# Minibinder mutations against a Bacillota cupin domain

The target is a cupin type-2 domain-containing protein from Bacillota.

Target sequence: MEKINIADILEFTAEKSARKAIFKAGSLDTGLLLYAPGQTTPDHKHSDIDEVFYVISGKGTISINKEEISVKEKDIIFSPAGETHGFHNTSSDNWVVLQIKIDISSKE

Starting binder sequence: QDYRDYYNLNDEEDRDIVKYFHELLIELYPEFKEYAKENGLELTIDNLIDFYYKKYSKERSKETEYAFYQASEDPEFKEFLKNQ

The two are predicted to dock like this:
Amino acid sequence: MEKINIADILEFTAEKSARKAIFKAGSLDTGLLLYAPGQTTPDHKHSDIDEVFYVISGKGTISINKEEISVKEKDIIFSPAGETHGFHNTSSDNWVVLQIKIDISSKE
Amino acid sequence: QDYRDYYNLNDEEDRDIVKYFHELLIELYPEFKEYAKENGLELTIDNLIDFYYKKYSKERSKETEYAFYQASEDPEFKEFLKNQ
């Protein structure tokens, strides 16, 4: 059993958005996505990774298959393997997103 | 210049970003080539990036442009261009 508080790993920089790893165990990989105002992660995809995003605080825009959706605190988003996604903090506040990745490459 | 170090290819997430844009460059190139011919444009990475933004109605970002630039330096993309 492992436990952390996200307050202990929050870090924002002016140069680039950040990803802070939390847990990695078997097919499970969890981390925090951290966006200062205006920061982005460009569109990308993983052919064998399902992802869940939970907005911990702040708000922003997620690009899903080249369509943009606005998300806010407590929103939960599922992005199945092969789906394109990107992130843009369109707000004036810090944006914190929990990322949960499941590697499904060992399943059909 | 800063684009060469912006994405760390030892990091899985950054590697997947650059890989996505590499595949996108190849995918878009035939359509871009026809668009450039029709509009009297040179076949440059900057004009291809402009075509991307126009085609998808995307807002410009440093992060996206750096991904394109870093992907365009891939030897596989350069080899693809020789066959066009």

All structures and binding effects described here are computed predictions rather than measurements.

## L25I, I45V and E59N

With L25I, I45V and E59N, predicted binding is essentially unchanged, and the starting design remains the baseline. Binder positions 25 and 45, in helices 2 and 3, make no lasting target contact before or after. Loop residue Asn59 rests against the target's His88, which Glu59 only grazed, with no evident benefit.

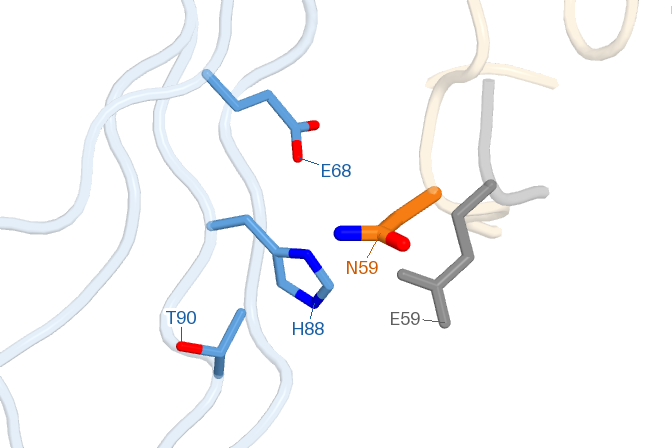
E59N near the target's Glu68, His88 and Thr90, with the old side chain gray, the new one orange and target residues blue. Here and below, any dashes link polar atoms that lie close in one sampled model; the text goes by what most predictions agree on, which may be fewer bonds.

## K58R

K58R alone makes little difference to predicted binding and is not kept. Like lysine, arginine in this binder loop forms a salt bridge with the target's Asp43 and a hydrogen bond to Ser63. It also lies against the target's Lys66 and Glu68 and hydrogen-bonds to the Lys66 backbone, but forms no salt bridge with Glu68.

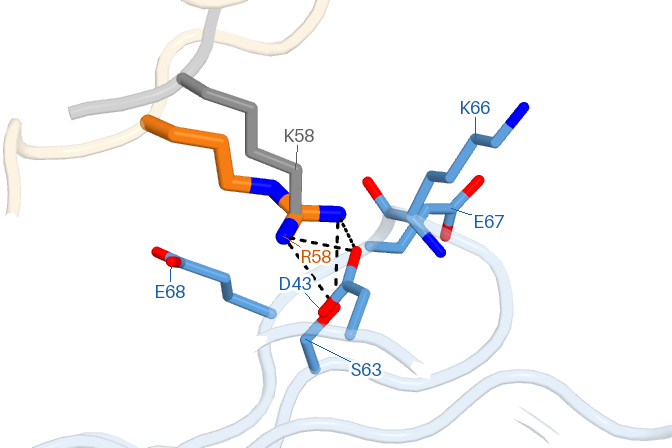
K58R with the target's Asp43, Ser63, Lys66 and Glu68.

## E12Q, I17T, F21Y and E63W

The variant combining E12Q, I17T, F21Y and E63W is predicted to bind more weakly and is dropped. Its placement on the target is uncertain. In the baseline, the binder's Ile17, Phe21 and Glu63 all touch the target's Pro42, while Glu12 has no stable contact. More polar or bulkier groups may fit poorly around this nonpolar ring, though no single mutation can be blamed.

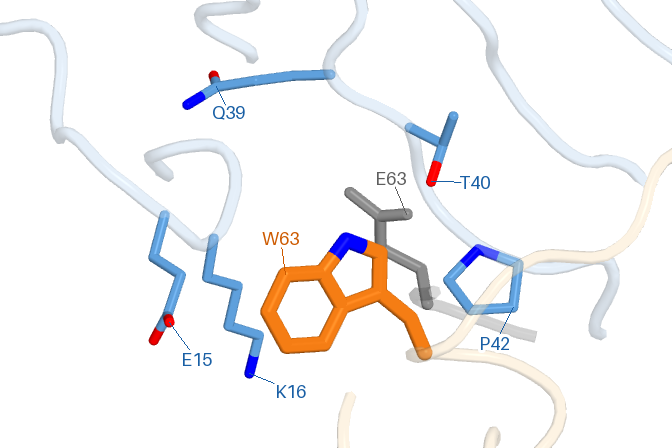
E63W beside the target's Glu15, Lys16, Thr40 and Pro42.

## E13W, Y20S and Y56K

Together, E13W, Y20S and Y56K leave predicted binding about level, so the baseline stands. In helix 2, Trp13 exchanges glutamate's polar bonds to the target's His44 and Lys101 for contact with Arg19 and Leu33. Ser20 gives up the target's Asp43 and Thr84, but still touches His44 and hydrogen-bonds to the Lys45 backbone. Lys56, in helix 3, loses tyrosine's hold on the target's Lys66. Gains and losses may cancel.

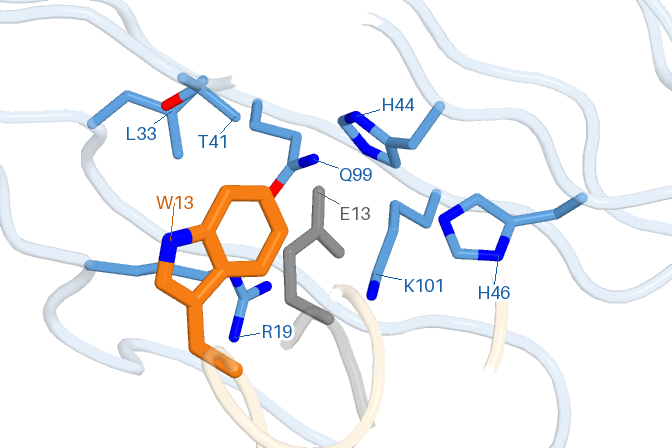
E13W among the target's Arg19, Leu33, His44 and Lys101.

## Y6K, Y7F and D16E

No clear shift in predicted binding follows Y6K, Y7F and D16E, and none is adopted. The binder's Lys6 only brushes the target's Lys16, which Tyr6 lay against, while the binder's Phe7 settles onto the target's Pro42. The binder's Glu16 still touches the target's His46 but lacks aspartate's hydrogen bond to it.

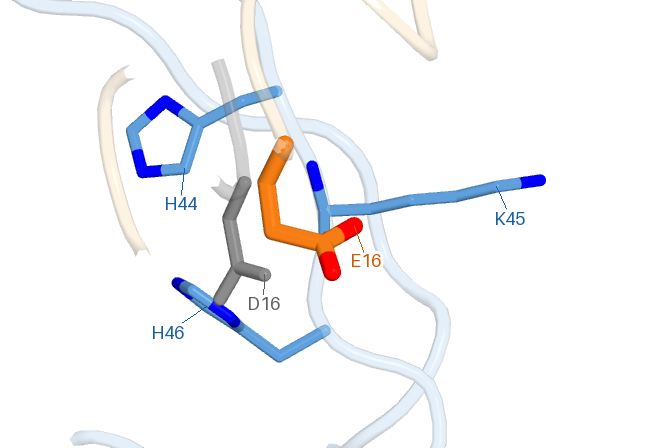
D16E next to the target's His44, Lys45 and His46.

## Y6W, K19E, K58R and E59T

The variant carrying Y6W, K19E, K58R and E59T is predicted to bind more tightly and becomes the baseline. In helix 1, the larger Trp6 ring covers the target's Glu15 as well as Lys16, and the backbone hydrogen bond to Lys16 persists. The binder's Glu19 has no stable contact.

Arg58 now forms salt bridges with both Asp43 and Glu68 of the target. Beside it, Thr59 hydrogen-bonds to that same Glu68 through backbone and side chain, and leans on the target's His88. Since K58R alone was neutral, replacing the acidic Glu59 may help the loop engage Glu68, but the individual contributions are not separated.

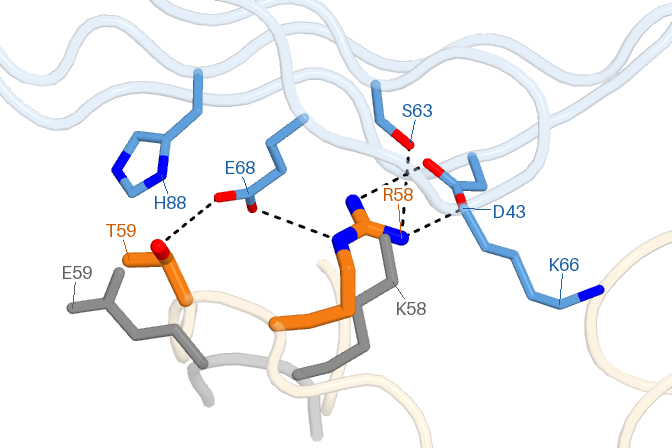
K58R and E59T with the target's Asp43, Ser63, Glu68 and His88.

## E13L

E13L yields tighter predicted binding and is carried forward. Glu13 in helix 2 hydrogen-bonded to the target's His44, whereas leucine makes nonpolar contact with His44 and Thr41. The gain comes even as the binder's Lys62 loses a salt bridge to the target's Glu15. Covering this surface with a hydrophobic side chain probably costs less than stripping water from a carboxylate.

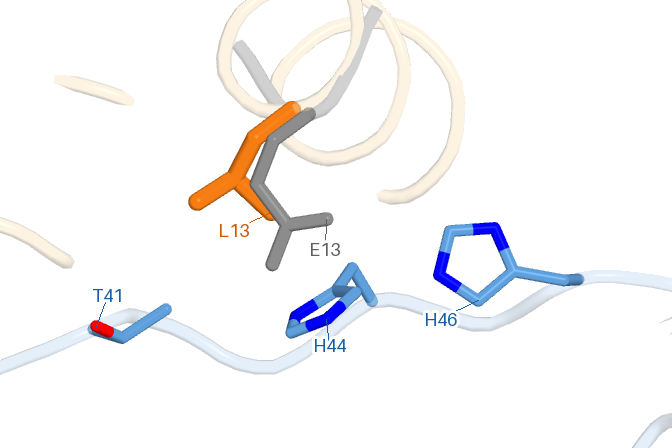
E13L against the target's Thr41, His44 and His46.

## Y69K, K78Q and N83K

With Y69K, K78Q and N83K, the binder is predicted to bind more tightly, and all three enter the baseline. These positions in helices 4 and 5 have no persistent target contact in either form. Elsewhere, the binder's Leu24 gains contact with the target's Lys66, while Leu13 and Tyr20 lose the target's Thr41 and Lys45, respectively. The contacts do not explain the gain.

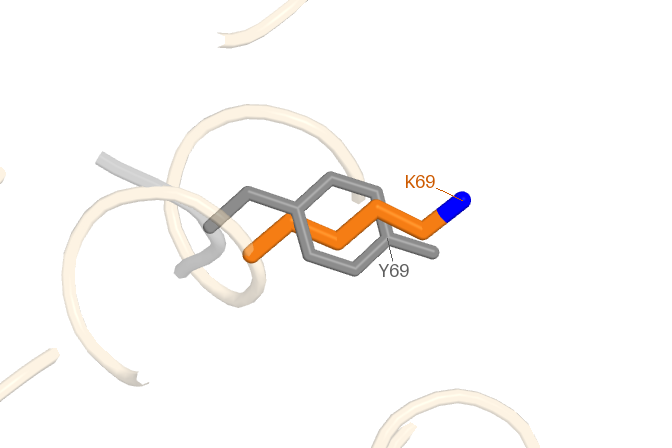
Y69K, with no target residue close enough to draw.

## Y20D, F21Y, L24I and R58E

Predicted binding is far weaker with Y20D, F21Y, L24I and R58E, which are discarded. The variant has no reliable modelled position. In the baseline, the binder's Tyr20, Phe21 and Arg58 all meet the target's Asp43, and Leu24 touches its Lys66. Introducing acids at 20 and 58 plausibly turns attraction to Asp43 into repulsion, although the other mutations may contribute.

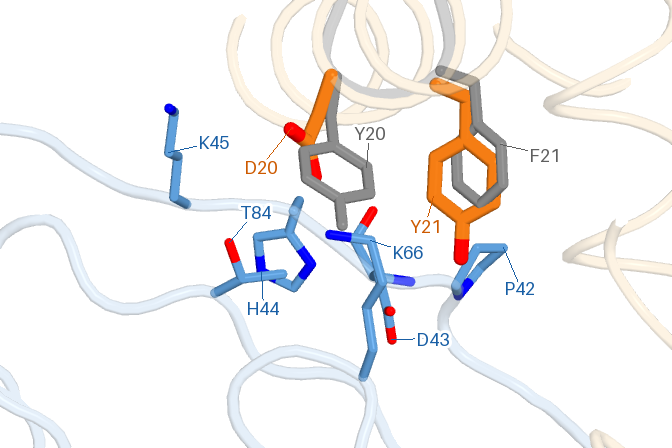
Y20D and F21Y laid onto the baseline pose, near the target's Pro42, Asp43, His44 and Thr84.

## Y7F, F21G and S57G

The combination of Y7F, F21G and S57G is predicted to bind much more weakly and is set aside. How it would dock is unclear. The binder's Tyr7 and Ser57 only skimmed the target, whereas Phe21 covered the target's Pro42 and Asp43. Glycine removes that ring and tends to destabilize helices, making F21G the likeliest cause.

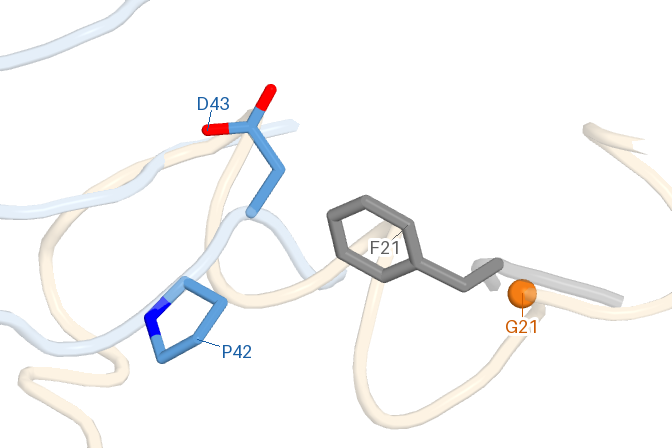
F21G superimposed on the baseline pose, beside the target's Pro42 and Asp43.

## F80Y

F80Y has no appreciable effect on predicted binding, and Phe80 stays. Neither side chain at this helix 5 position holds a contact with the target. The binder's Tyr20 regains the target's Lys45, while Leu24 slips from the target's Lys66.

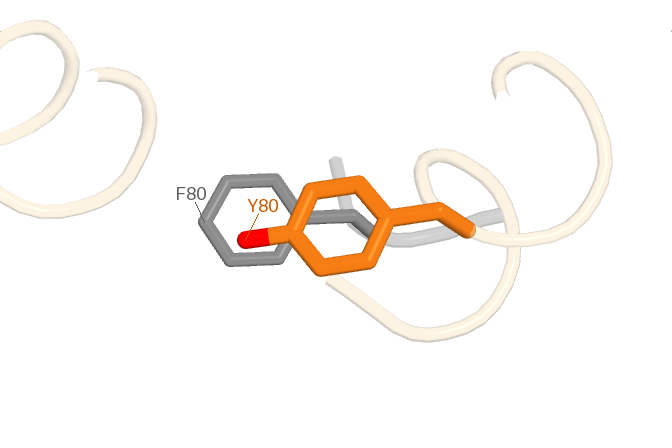
F80Y, with no target residue near enough to show.

## Y20R, R60K and E63A

A variant with Y20R, R60K and E63A is predicted to bind far more weakly and is not retained. Its orientation is too uncertain to assign contacts. Arginine replaces the Tyr20 ring that lay over the target's Asp43, His44 and Thr84, and alanine shortens Glu63, which reached the target's Thr40 and Pro42. Either could matter more than the conservative change at binder position 60, which only grazed the target's His88.

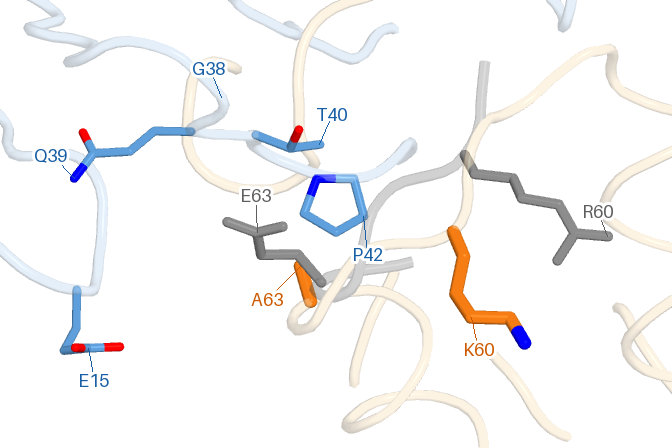
E63A and R60K overlaid on the baseline pose, with the target's Gln39, Thr40 and Pro42.

## Y20I, Y56K, R58W and K62Q

Y20I, Y56K, R58W and K62Q together give much weaker predicted binding, leaving the baseline in place. No dependable docking emerges. The mutations remove the charges that paired Arg58 with the target's Asp43 and Glu68, and Lys62 with its Glu15. They also replace both tyrosines, although an earlier variant tolerated losing these, so the lost charges seem the stronger explanation.

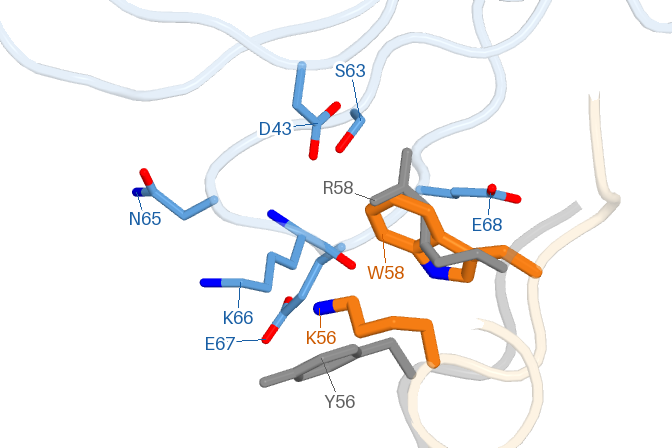
R58W and Y56K placed on the baseline pose, near the target's Asp43, Ser63, Lys66 and Glu68.

## R58W

On its own, R58W is predicted to bind far more weakly and is rejected. Tryptophan still touches the target's Asp43, Ser63, Lys66 and Glu68, but arginine's salt bridges and hydrogen bond disappear. The binder's Thr59 also loses its hydrogen bonds to the target's Glu68. Bulk apparently cannot replace a positive charge between these acids, and this mutation could account for much of the preceding variant's loss.

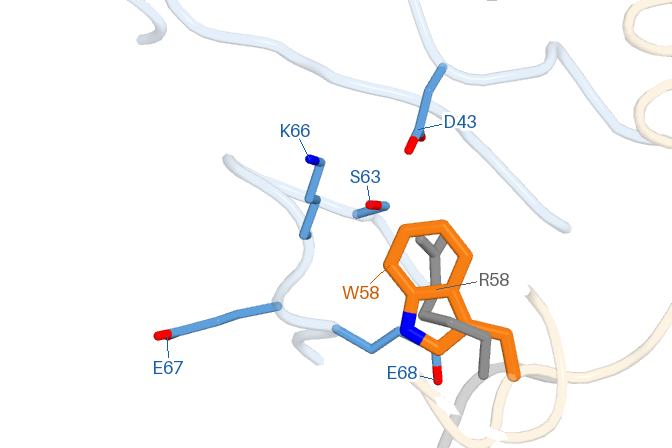
R58W among the target's Asp43, Ser63, Lys66 and Glu68.

## Y7F, S57G and Q70F

Tighter binding is predicted for Y7F, S57G and Q70F, and this variant becomes the baseline. The binder's Phe7 only skims the target's Lys16, while Gly57 and Phe70 make no lasting contact. Elsewhere, Leu13 recovers contact with the target's Thr41, and Glu63 gains a hydrogen bond to its Thr40, so the effect may be indirect. The tolerance of Y7F and S57G here further implicates F21G in the earlier loss.

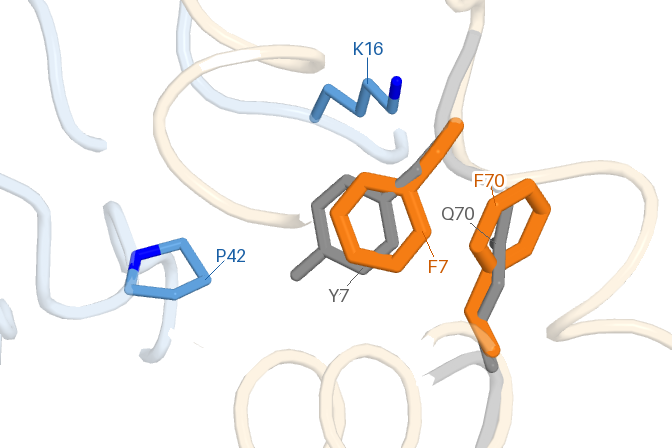
Y7F and Q70F, shown with the target's Lys16 and Pro42.

## R58K

Reverting to lysine with R58K weakens predicted binding, so Arg58 is kept. Lysine preserves the bonds to the target's Asp43 and Ser63 but loses the salt bridge with Glu68. Arginine's broad guanidinium group seems better able to span both acids. The two residues performed alike in the starting design, where neither formed the Glu68 bridge.

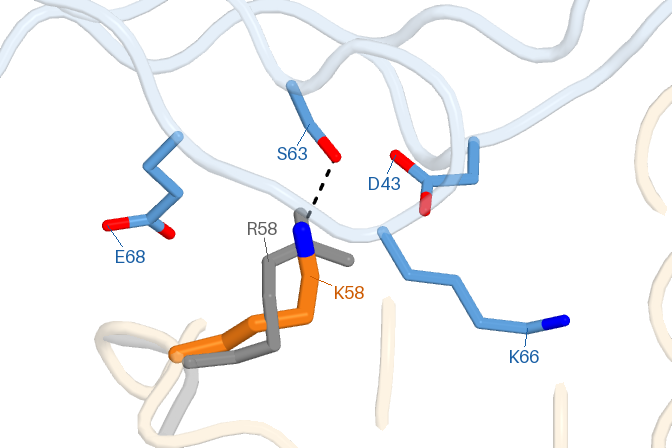
R58K with the target's Asp43, Ser63, Lys66 and Glu68.

## W6F, R58K and T59W

The variant with W6F, R58K and T59W is predicted to bind much more weakly and is not adopted. The binder's Phe6 keeps the target's Lys16 but loses Glu15, and Lys58 again lacks the salt bridge to the target's Glu68. Trp59 lies against the target's His88 and Thr90 but forfeits threonine's side-chain hydrogen bond to Glu68. The drop exceeds that for R58K alone, suggesting an added cost from W6F, T59W or both.

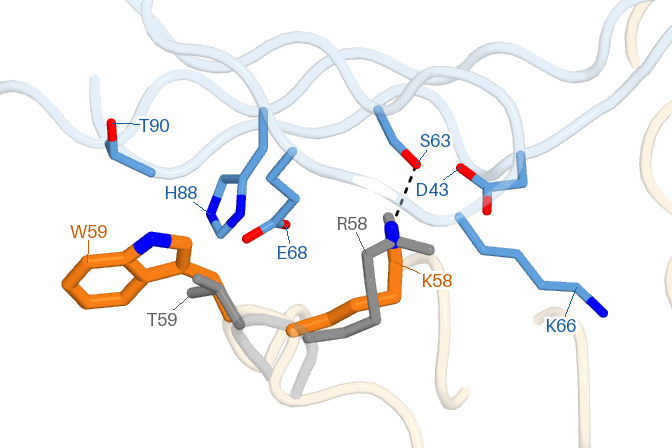
R58K and T59W near the target's Asp43, Glu68, His88 and Thr90.

## What the predictions favor

The best design carries Y6W, Y7F, E13L, K19E, S57G, K58R, E59T, Y69K, Q70F, K78Q and N83K. It is predicted to bind far more tightly than the starting design, with a confidently modelled interface.

Final binder sequence: QDYRDWFNLNDELDRDIVEYFHELLIELYPEFKEYAKENGLELTIDNLIDFYYKKYGRTRSKETEYAFKFASEDPEFQEFLKKQ

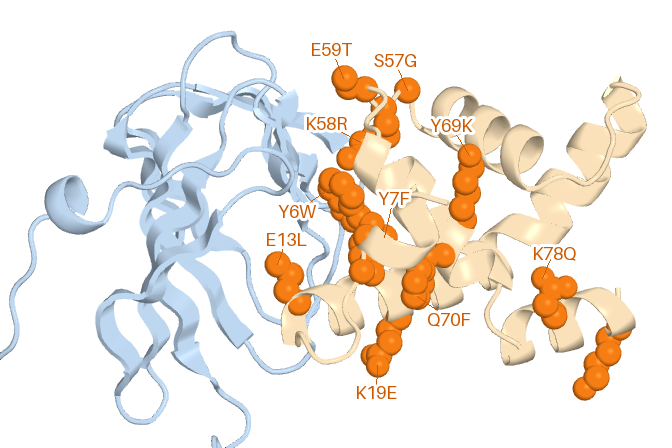
The final complex, with the target pale blue, the binder pale orange and side chains that differ from the start as orange spheres.

The clearest preference is for arginine at binder position 58, bridging the target's Asp43 and Glu68. The models pair it with a small hydrogen-bonding neighbor, Thr59, which also engages the target's Glu68.

Along helix 2, the predictions favor hydrophobic and aromatic side chains over the target's Thr41 to His44. Leu13 is the only substitution favored in isolation, and Ile17, Tyr20 and Phe21 complete this surface, though serine at 20 was tolerated in one combination. Around it, the binder's Trp6 covers the target's Glu15 and Lys16, and Leu24 and Tyr56 meet the target's Lys66. The binder's Asp14, Glu23 and Lys62 complement the charges of the target's Lys16, Lys45 and Glu15, respectively, while Glu63 hydrogen-bonds to the target's Thr40.

The predictions argue against tryptophan at binder position 58, and against lysine there once the Glu68 bridge has formed. Evidence from combined mutations also discourages acids facing the target's Asp43, glycine at binder position 21 and disruption of the side chains around the target's Pro42.